# Mutating a minibinder against a CopG family regulator

A lone arginine is the only positively charged residue in a helical site otherwise lined with aspartates, glutamates and uncharged side chains. The site belongs to a CopG family transcriptional regulator from a Betaproteobacteria bacterium, and the sequence used here may be just one domain of that protein.

Target: MNIGYVALTIPDDVVTWINGHFREIDRATAIGLLEDAVDEWDKPVEARLLRCLVIGARGDIDRLSDLVEELRIDNEDVILSGEYESRGGDLVKVRDLNEPLGDS

Starting minibinder, 63 residues: PLSPEEYRRILREILENSPFLPRFLRRHIRRVLRAKDTESPEFAAASRFSIRRARLAARRAAQ

In silico complex, binder last:
């Protein structure tokens, strides 16, 4: 892979998730987008937010880009995308992403 | 399908002519332009992604 970096600051569980859920051709781009989100944030980006980004993207590189853009506007929407799902019209917390992601 | 040289030309034009791009997208495009293996499917995919996102940003900026 000659177009991206291996991000040493991205948690191992997030990298493992990307490798298990994104198409091979998108993995370097996905890592790069997370690095750019970290670089643009005016404080350290918690692992929770990175987990929300990759979970919310559901393996779709364009959706990941949308979530990264949204992080600058309202990080609560990013948290909702990763930790919550709609159940019968109600938004229900279904994951605690302060915890590491499982194995892929 | 575009050649690697055509992708690079378009990406450079985007960087030069699109002041409205989010900073993270500008950084990503620069990363793609630094790629050593431009014949890989990853390069082509990253280039198409970059062009697609830049055009979306342009449409949003025009609204």

Every structure and binding effect described here is computed, and none is measured. The binder meets the target through its second and third helices. Each round makes one mutation in the parent, the best design so far, and compares the two.

## Round 1: Phe49Val

Can Phe49Val be expected to help the binder engage the target? No, it is predicted to be highly detrimental.

Phe49, on the binder's third helix, rests against the target's Thr29, Leu33, Ile61, Asp62 and Ser65. With valine, no reliable complex emerges. Valine is also hydrophobic, but is probably too short to span the patch that the ring covers.

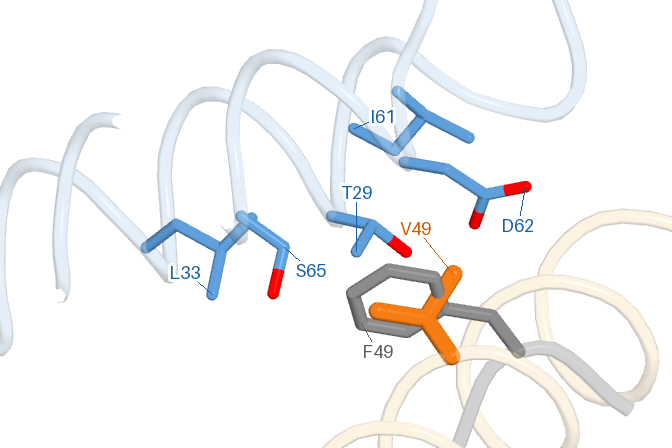
Phe49Val beside target Thr29, Leu33, Ile61, Asp62 and Ser65, with the old side chain gray, the new one orange and the target's residues blue. Throughout, dashed lines are the polar contacts of just the one model drawn; the text goes by what most predictions agree on, which may be fewer bonds.

## Round 2: Arg53Tyr

Does Arg53Tyr give better predicted affinity than the parent has? No, much poorer affinity.

One helical turn beyond Phe49, the binder's Arg53 forms salt bridges with target Asp62, Asp66 and Glu69. It also lies against Ser65 and hydrogen bonds to that residue and to the Asp62 backbone. The tyrosine variant cannot be placed with confidence, plausibly because a neutral ring offers this acidic cluster no countercharge.

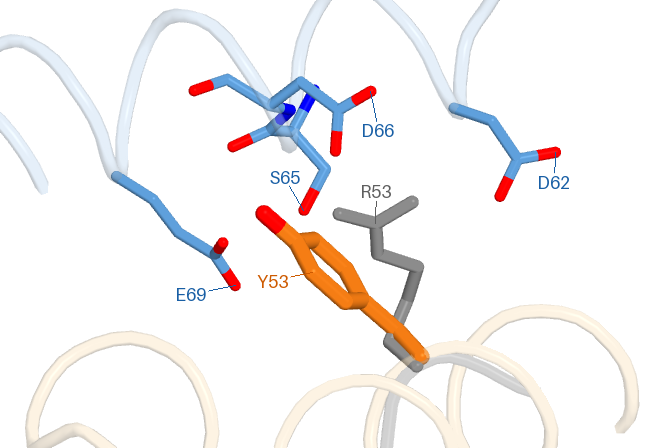
Arg53Tyr, overlaid on the parent's pose, with target Asp62, Ser65, Asp66 and Glu69.

## Round 3: Arg53Asn

In deciding what to keep, should we expect Arg53Asn to bind worse than the parent? Yes, it is predicted to bind far worse.

Asparagine can donate hydrogen bonds, but it is short and uncharged. It likely cannot replace arginine's links to the target's carboxylates, and the variant's position on the target is left uncertain.

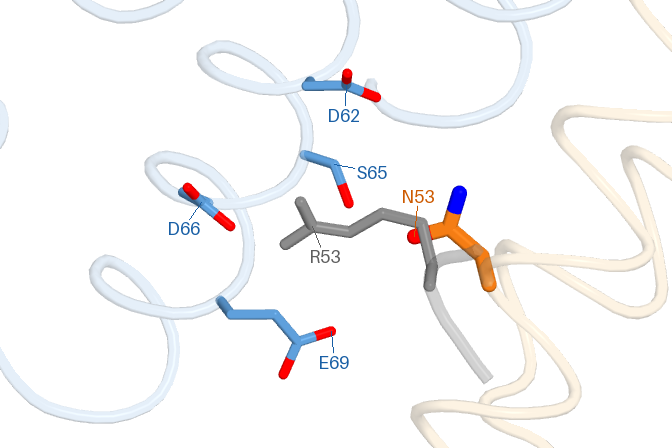
Arg53Asn near target Asp62, Ser65, Asp66 and Glu69.

## Round 4: His28Gln

After His28Gln, how well is the binder predicted to bind? Probably better than before.

His28, on the binder's second helix, leans on target Thr29. Glutamine only grazes Thr29 and Asp36, while the binder's neighboring Arg27 now settles against that aspartate. A flexible amide may leave its neighbor more room than a ring does, although glutamine's own contacts do not explain the gain. Gln28 is carried forward.

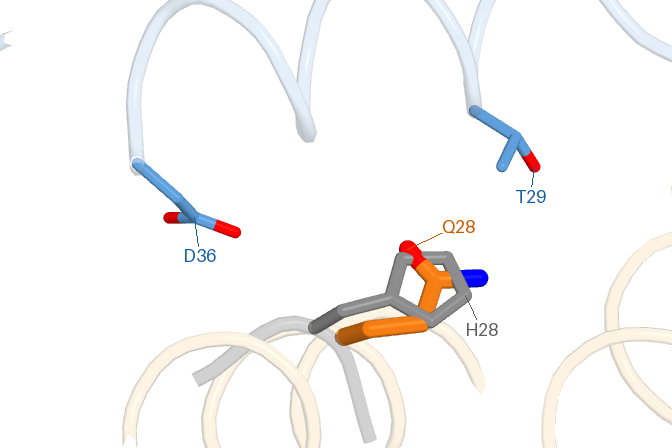
His28Gln with target Thr29 and Asp36.

## Round 5: Glu42Val

Can Glu42Val be regarded as beneficial for engaging the target? Yes, it is predicted to be beneficial.

Early in the binder's third helix, Glu42 touches target Ile25 but holds its negative charge close to target Glu24. Valine makes only glancing contact with either, so the gain probably comes from relieving repulsion. Val42 joins Gln28 in the parent.

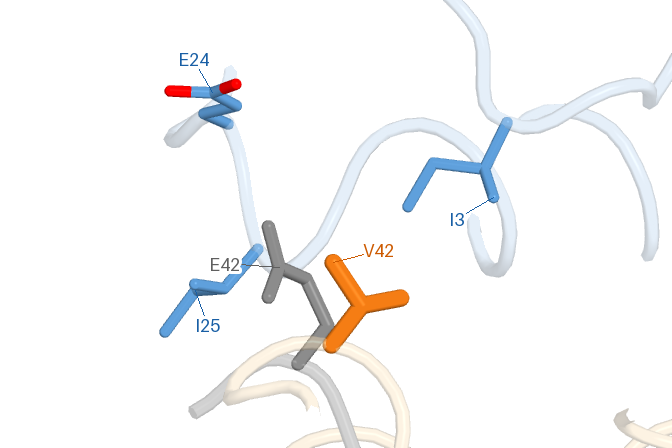
Glu42Val with target Ile3, Glu24 and Ile25.

## Round 6: Pro41Thr

Does Pro41Thr improve on the parent's predicted affinity? No, the computed affinity is far poorer.

The binder's Pro41 merely brushes target Ile25, yet the threonine variant has no dependable binding mode. So slight a contact does not account for the loss. Proline restricts the backbone and often suits the start of a helix, so its role may be structural.

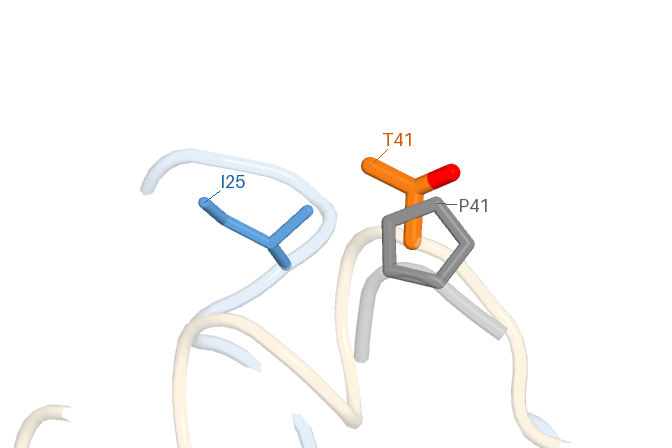
Pro41Thr, overlaid on the parent's pose, beside target Ile25.

## Round 7: Arg53Asn

With Gln28 and Val42 in place, should Arg53Asn be expected to bind worse than the parent? Yes, far worse, according to the prediction.

In this parent, Arg53 pairs with target Asp62 and Asp66, and both touches and hydrogen bonds to Ser65. Asparagine again yields no trustworthy complex. The improvements elsewhere apparently cannot make up for the missing reach and charge.

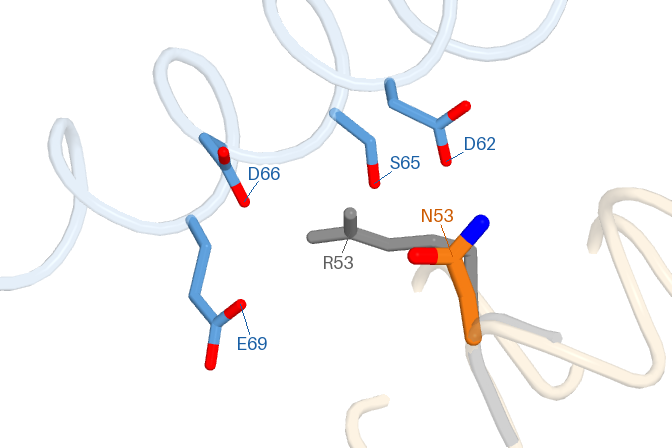
Arg53Asn, overlaid on the parent's pose, with target Asp62, Ser65, Asp66 and Glu69.

## Round 8: Arg53Lys

How well should the binder hold the target after Arg53Lys? Probably much less well than before, as modelled.

Lysine keeps the salt bridges to target Asp62 and Asp66 and lies against Asp62, but gives up the hydrogen bond and close contact with Ser65. Elsewhere, the binder's Phe49 loses touch with target Leu33, and its Arg60 no longer pairs with target Glu69. Charge alone therefore seems insufficient. Arginine's broad, flat guanidinium group can serve several partners at once, and may thereby hold the whole helix in position.

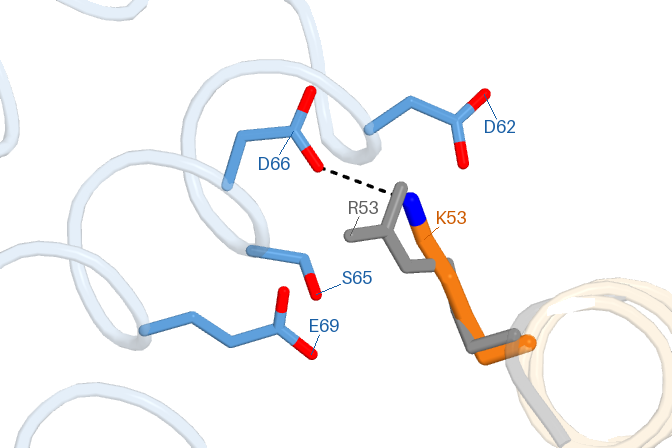
Arg53Lys among target Asp62, Ser65, Asp66 and Glu69.

## Round 9: Ala45Val

Is Ala45Val predicted to benefit engagement of the target? No, it comes out strongly detrimental.

The methyl group of Ala45, on the binder's third helix, sits against target Ile25. With valine, the modelled binder finds no convincing placement. The branched side chain may crowd a close fit, and valine is also less suited to a helix than alanine.

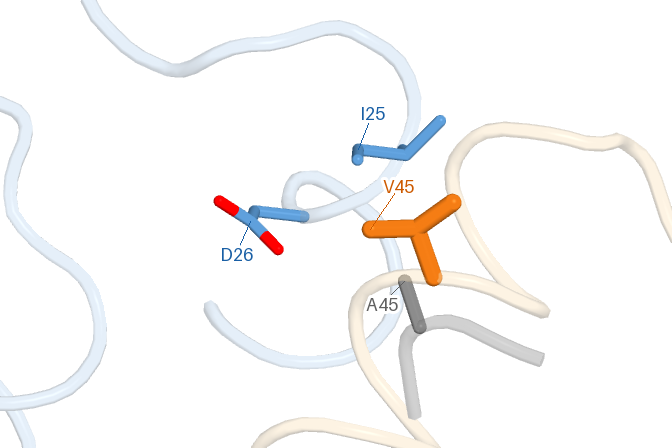
Ala45Val, overlaid on the parent's pose, near target Ile25 and Asp26.

## Round 10: Phe24Leu

Does Phe24Leu give better predicted affinity than the parent has? Yes, better affinity.

In the parent, Phe24 on the binder's second helix contacts target Leu33, Asp36 and Glu69. Leucine instead nestles against Asp36, Ala37 and Glu40. The binder's Arg27 gains salt bridges with target Asp36 and Glu40, while its Arg60 loses the one with Glu69. The smaller hydrophobic side chain may let the second helix sit more favorably along this acidic stretch. Leu24 enters the parent alongside Gln28 and Val42.

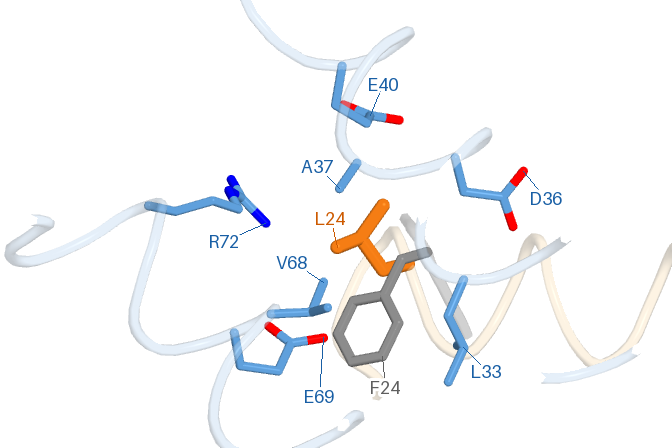
Phe24Leu with target Leu33, Asp36, Ala37, Glu40, Val68, Glu69 and Arg72.

## Round 11: Arg52Asp

Should we expect the Arg52Asp variant to bind worse than the parent? Yes, the prediction is far worse.

Arg52, on the binder's third helix, forms a salt bridge with target Asp62. Aspartate reverses the charge, and no credible complex results. Attraction has presumably become repulsion, though this mutation cannot separate the cost of losing arginine from that of adding an acid.

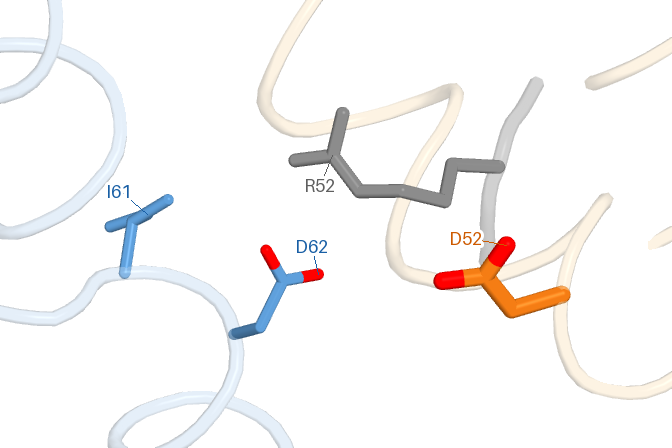
Arg52Asp, overlaid on the parent's pose, near target Ile61 and Asp62.

## Round 12: Phe49Asn

After Phe49Asn, how well is the binder expected to bind? Probably far less well than before.

Phe49 still covers the target patch around Thr29, Leu33 and Ile61, and with asparagine the binding mode becomes uncertain. A small polar side chain and the small nonpolar valine both fare poorly here, which suggests that the patch needs the ring's broad surface.

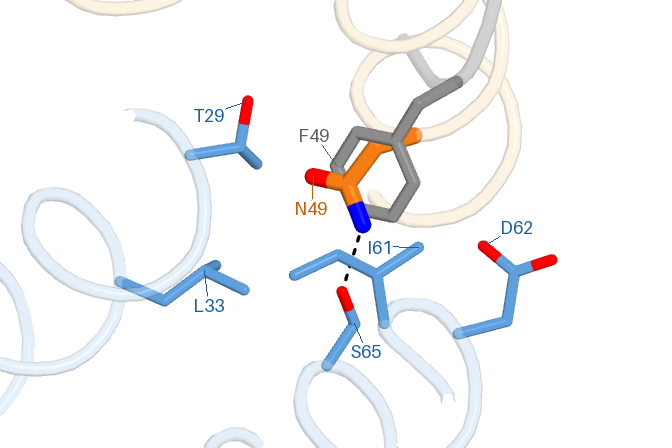
Phe49Asn with target Thr29, Leu33, Ile61, Asp62 and Ser65.

## Round 13: Arg53Tyr

Can Arg53Tyr be regarded as beneficial now that the parent carries Leu24, Gln28 and Val42? No, it is predicted to be severely detrimental.

Here Arg53 bridges target Asp62 and Asp66 and hydrogen bonds to Ser65 and the Asp62 backbone. Tyrosine once more leaves the complex unresolved. Its length and hydroxyl group seem to be no substitute for a charged guanidinium.

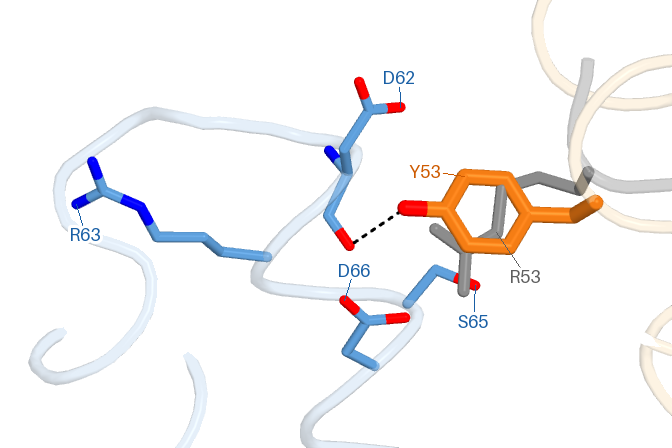
Arg53Tyr near target Asp62, Arg63, Ser65 and Asp66.

## Round 14: Pro41Ala

Does Pro41Ala raise the predicted affinity above the parent's? No, it lowers it greatly.

Pro41 again makes only a faint contact with target Ile25, and the alanine variant has no reliable placement. Because helix-friendly alanine fares poorly just as threonine does, proline's backbone constraint is a reasonable explanation, though the contacts cannot confirm it.

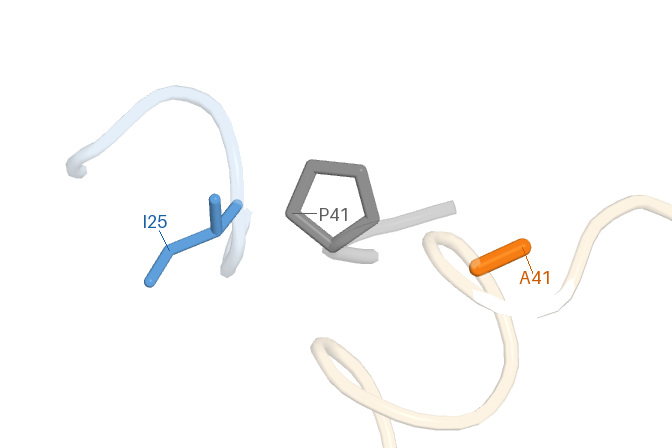
Pro41Ala, overlaid on the parent's pose, beside target Ile25.

## Round 15: Arg23Phe

When choosing which designs to keep, should we expect Arg23Phe to bind worse than the parent? Yes, its computed binding is much worse.

Arg23, on the binder's second helix, pairs with target Glu40 but also lies near Arg72, the site's lone positive residue. Phenylalanine removes that repulsion and rests against Glu40, at the cost of the salt bridge. The binder's Arg27 also loses its packing against target Asp39, while its Arg53 gains a salt bridge with target Glu69. The Glu40 pairing appears to be worth more than relief from the nearby like charge.

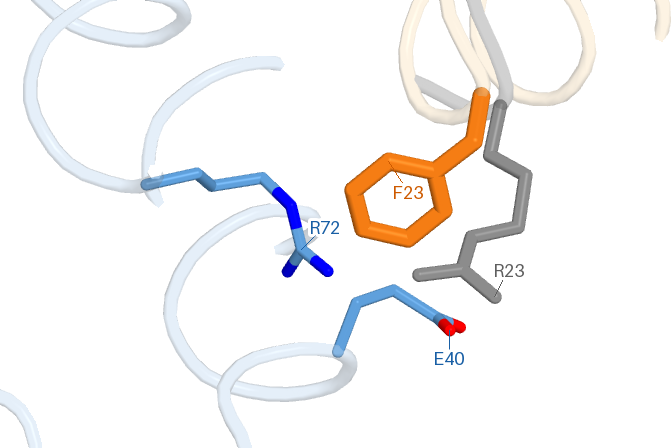
Arg23Phe with target Glu40 and Arg72.

## Round 16: Leu24Ala

How well is the binder predicted to bind after Leu24Ala? Probably much less well than before.

Leu24 fits against target Asp36, Ala37 and Glu40, and trimming it to alanine leaves no convincing complex. Since leucine also outperforms phenylalanine, the position seems to favor an intermediate size, with a methyl group too small to fill the space.

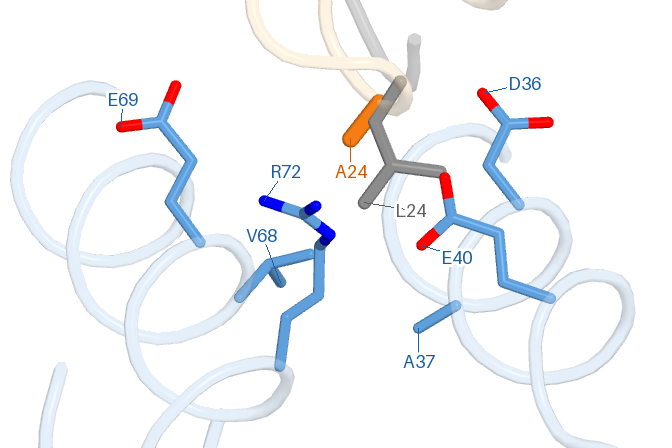
Leu24Ala with target Asp36, Ala37, Glu40, Val68, Glu69 and Arg72.

## Round 17: Arg53Val

Can Arg53Val be expected to aid engagement of the target? No, it is predicted to do great harm.

Valine can supply neither arginine's salt bridges to target Asp62 and Asp66 nor its side-chain hydrogen bonds, and the variant cannot be positioned reliably. Like tyrosine, asparagine and lysine, it lacks the guanidinium group that this spot appears to need.

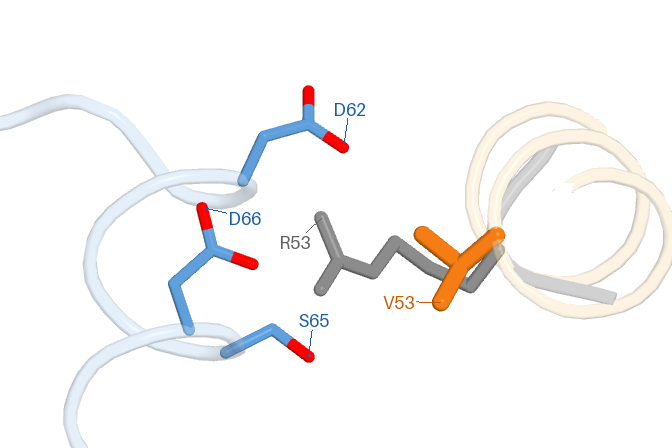
Arg53Val, overlaid on the parent's pose, with target Asp62, Ser65 and Asp66.

## The resulting design

The best design overall comes from round 10 and carries Phe24Leu, His28Gln and Glu42Val. It is predicted to bind far better than the starting binder, with a confidently modelled interface.

Final sequence: PLSPEEYRRILREILENSPFLPRLLRRQIRRVLRAKDTESPVFAAASRFSIRRARLAARRAAQ

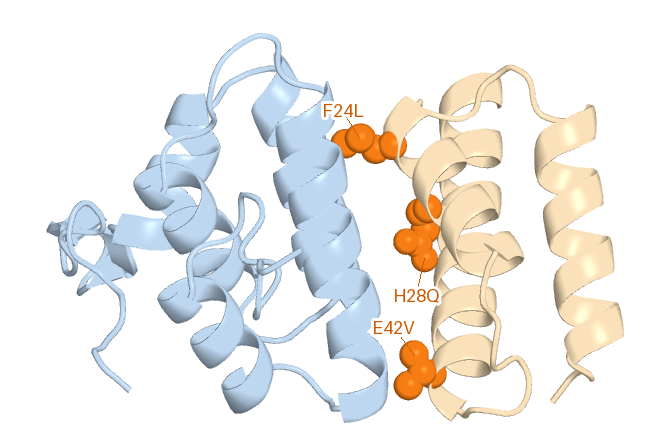
The whole final complex, with the target pale blue, the binder pale orange and the side chains that differ from the start as orange spheres.

## What this target wants from a binder

The predictions favor hydrophobic side chains of the proper size, flanked by arginines that meet the target's acids. On the binder's third helix, that means the large ring of Phe49 over target Thr29, Leu33 and Ile61, and the small Ala45 against Ile25. Arg52 pairs with target Asp62, while Arg53 ties together Asp62, Ser65 and Asp66, a role that even lysine fills poorly. Near the start of that helix, the predictions favor keeping Pro41 and choosing uncharged valine over glutamate at position 42.

On the second helix, they favor a mid-sized leucine at position 24, against target Asp36, Ala37 and Glu40, and glutamine over histidine at position 28. Arg23 is worth keeping for its pairing with target Glu40. Arg27 and Arg31 add salt bridges along the same acidic stretch, though neither is tested by mutation.

The predictions argue against placing acids near target Glu24 or Asp62, shrinking the binder's Phe49 or Leu24, enlarging its Ala45, or replacing Pro41 merely because it makes so little contact.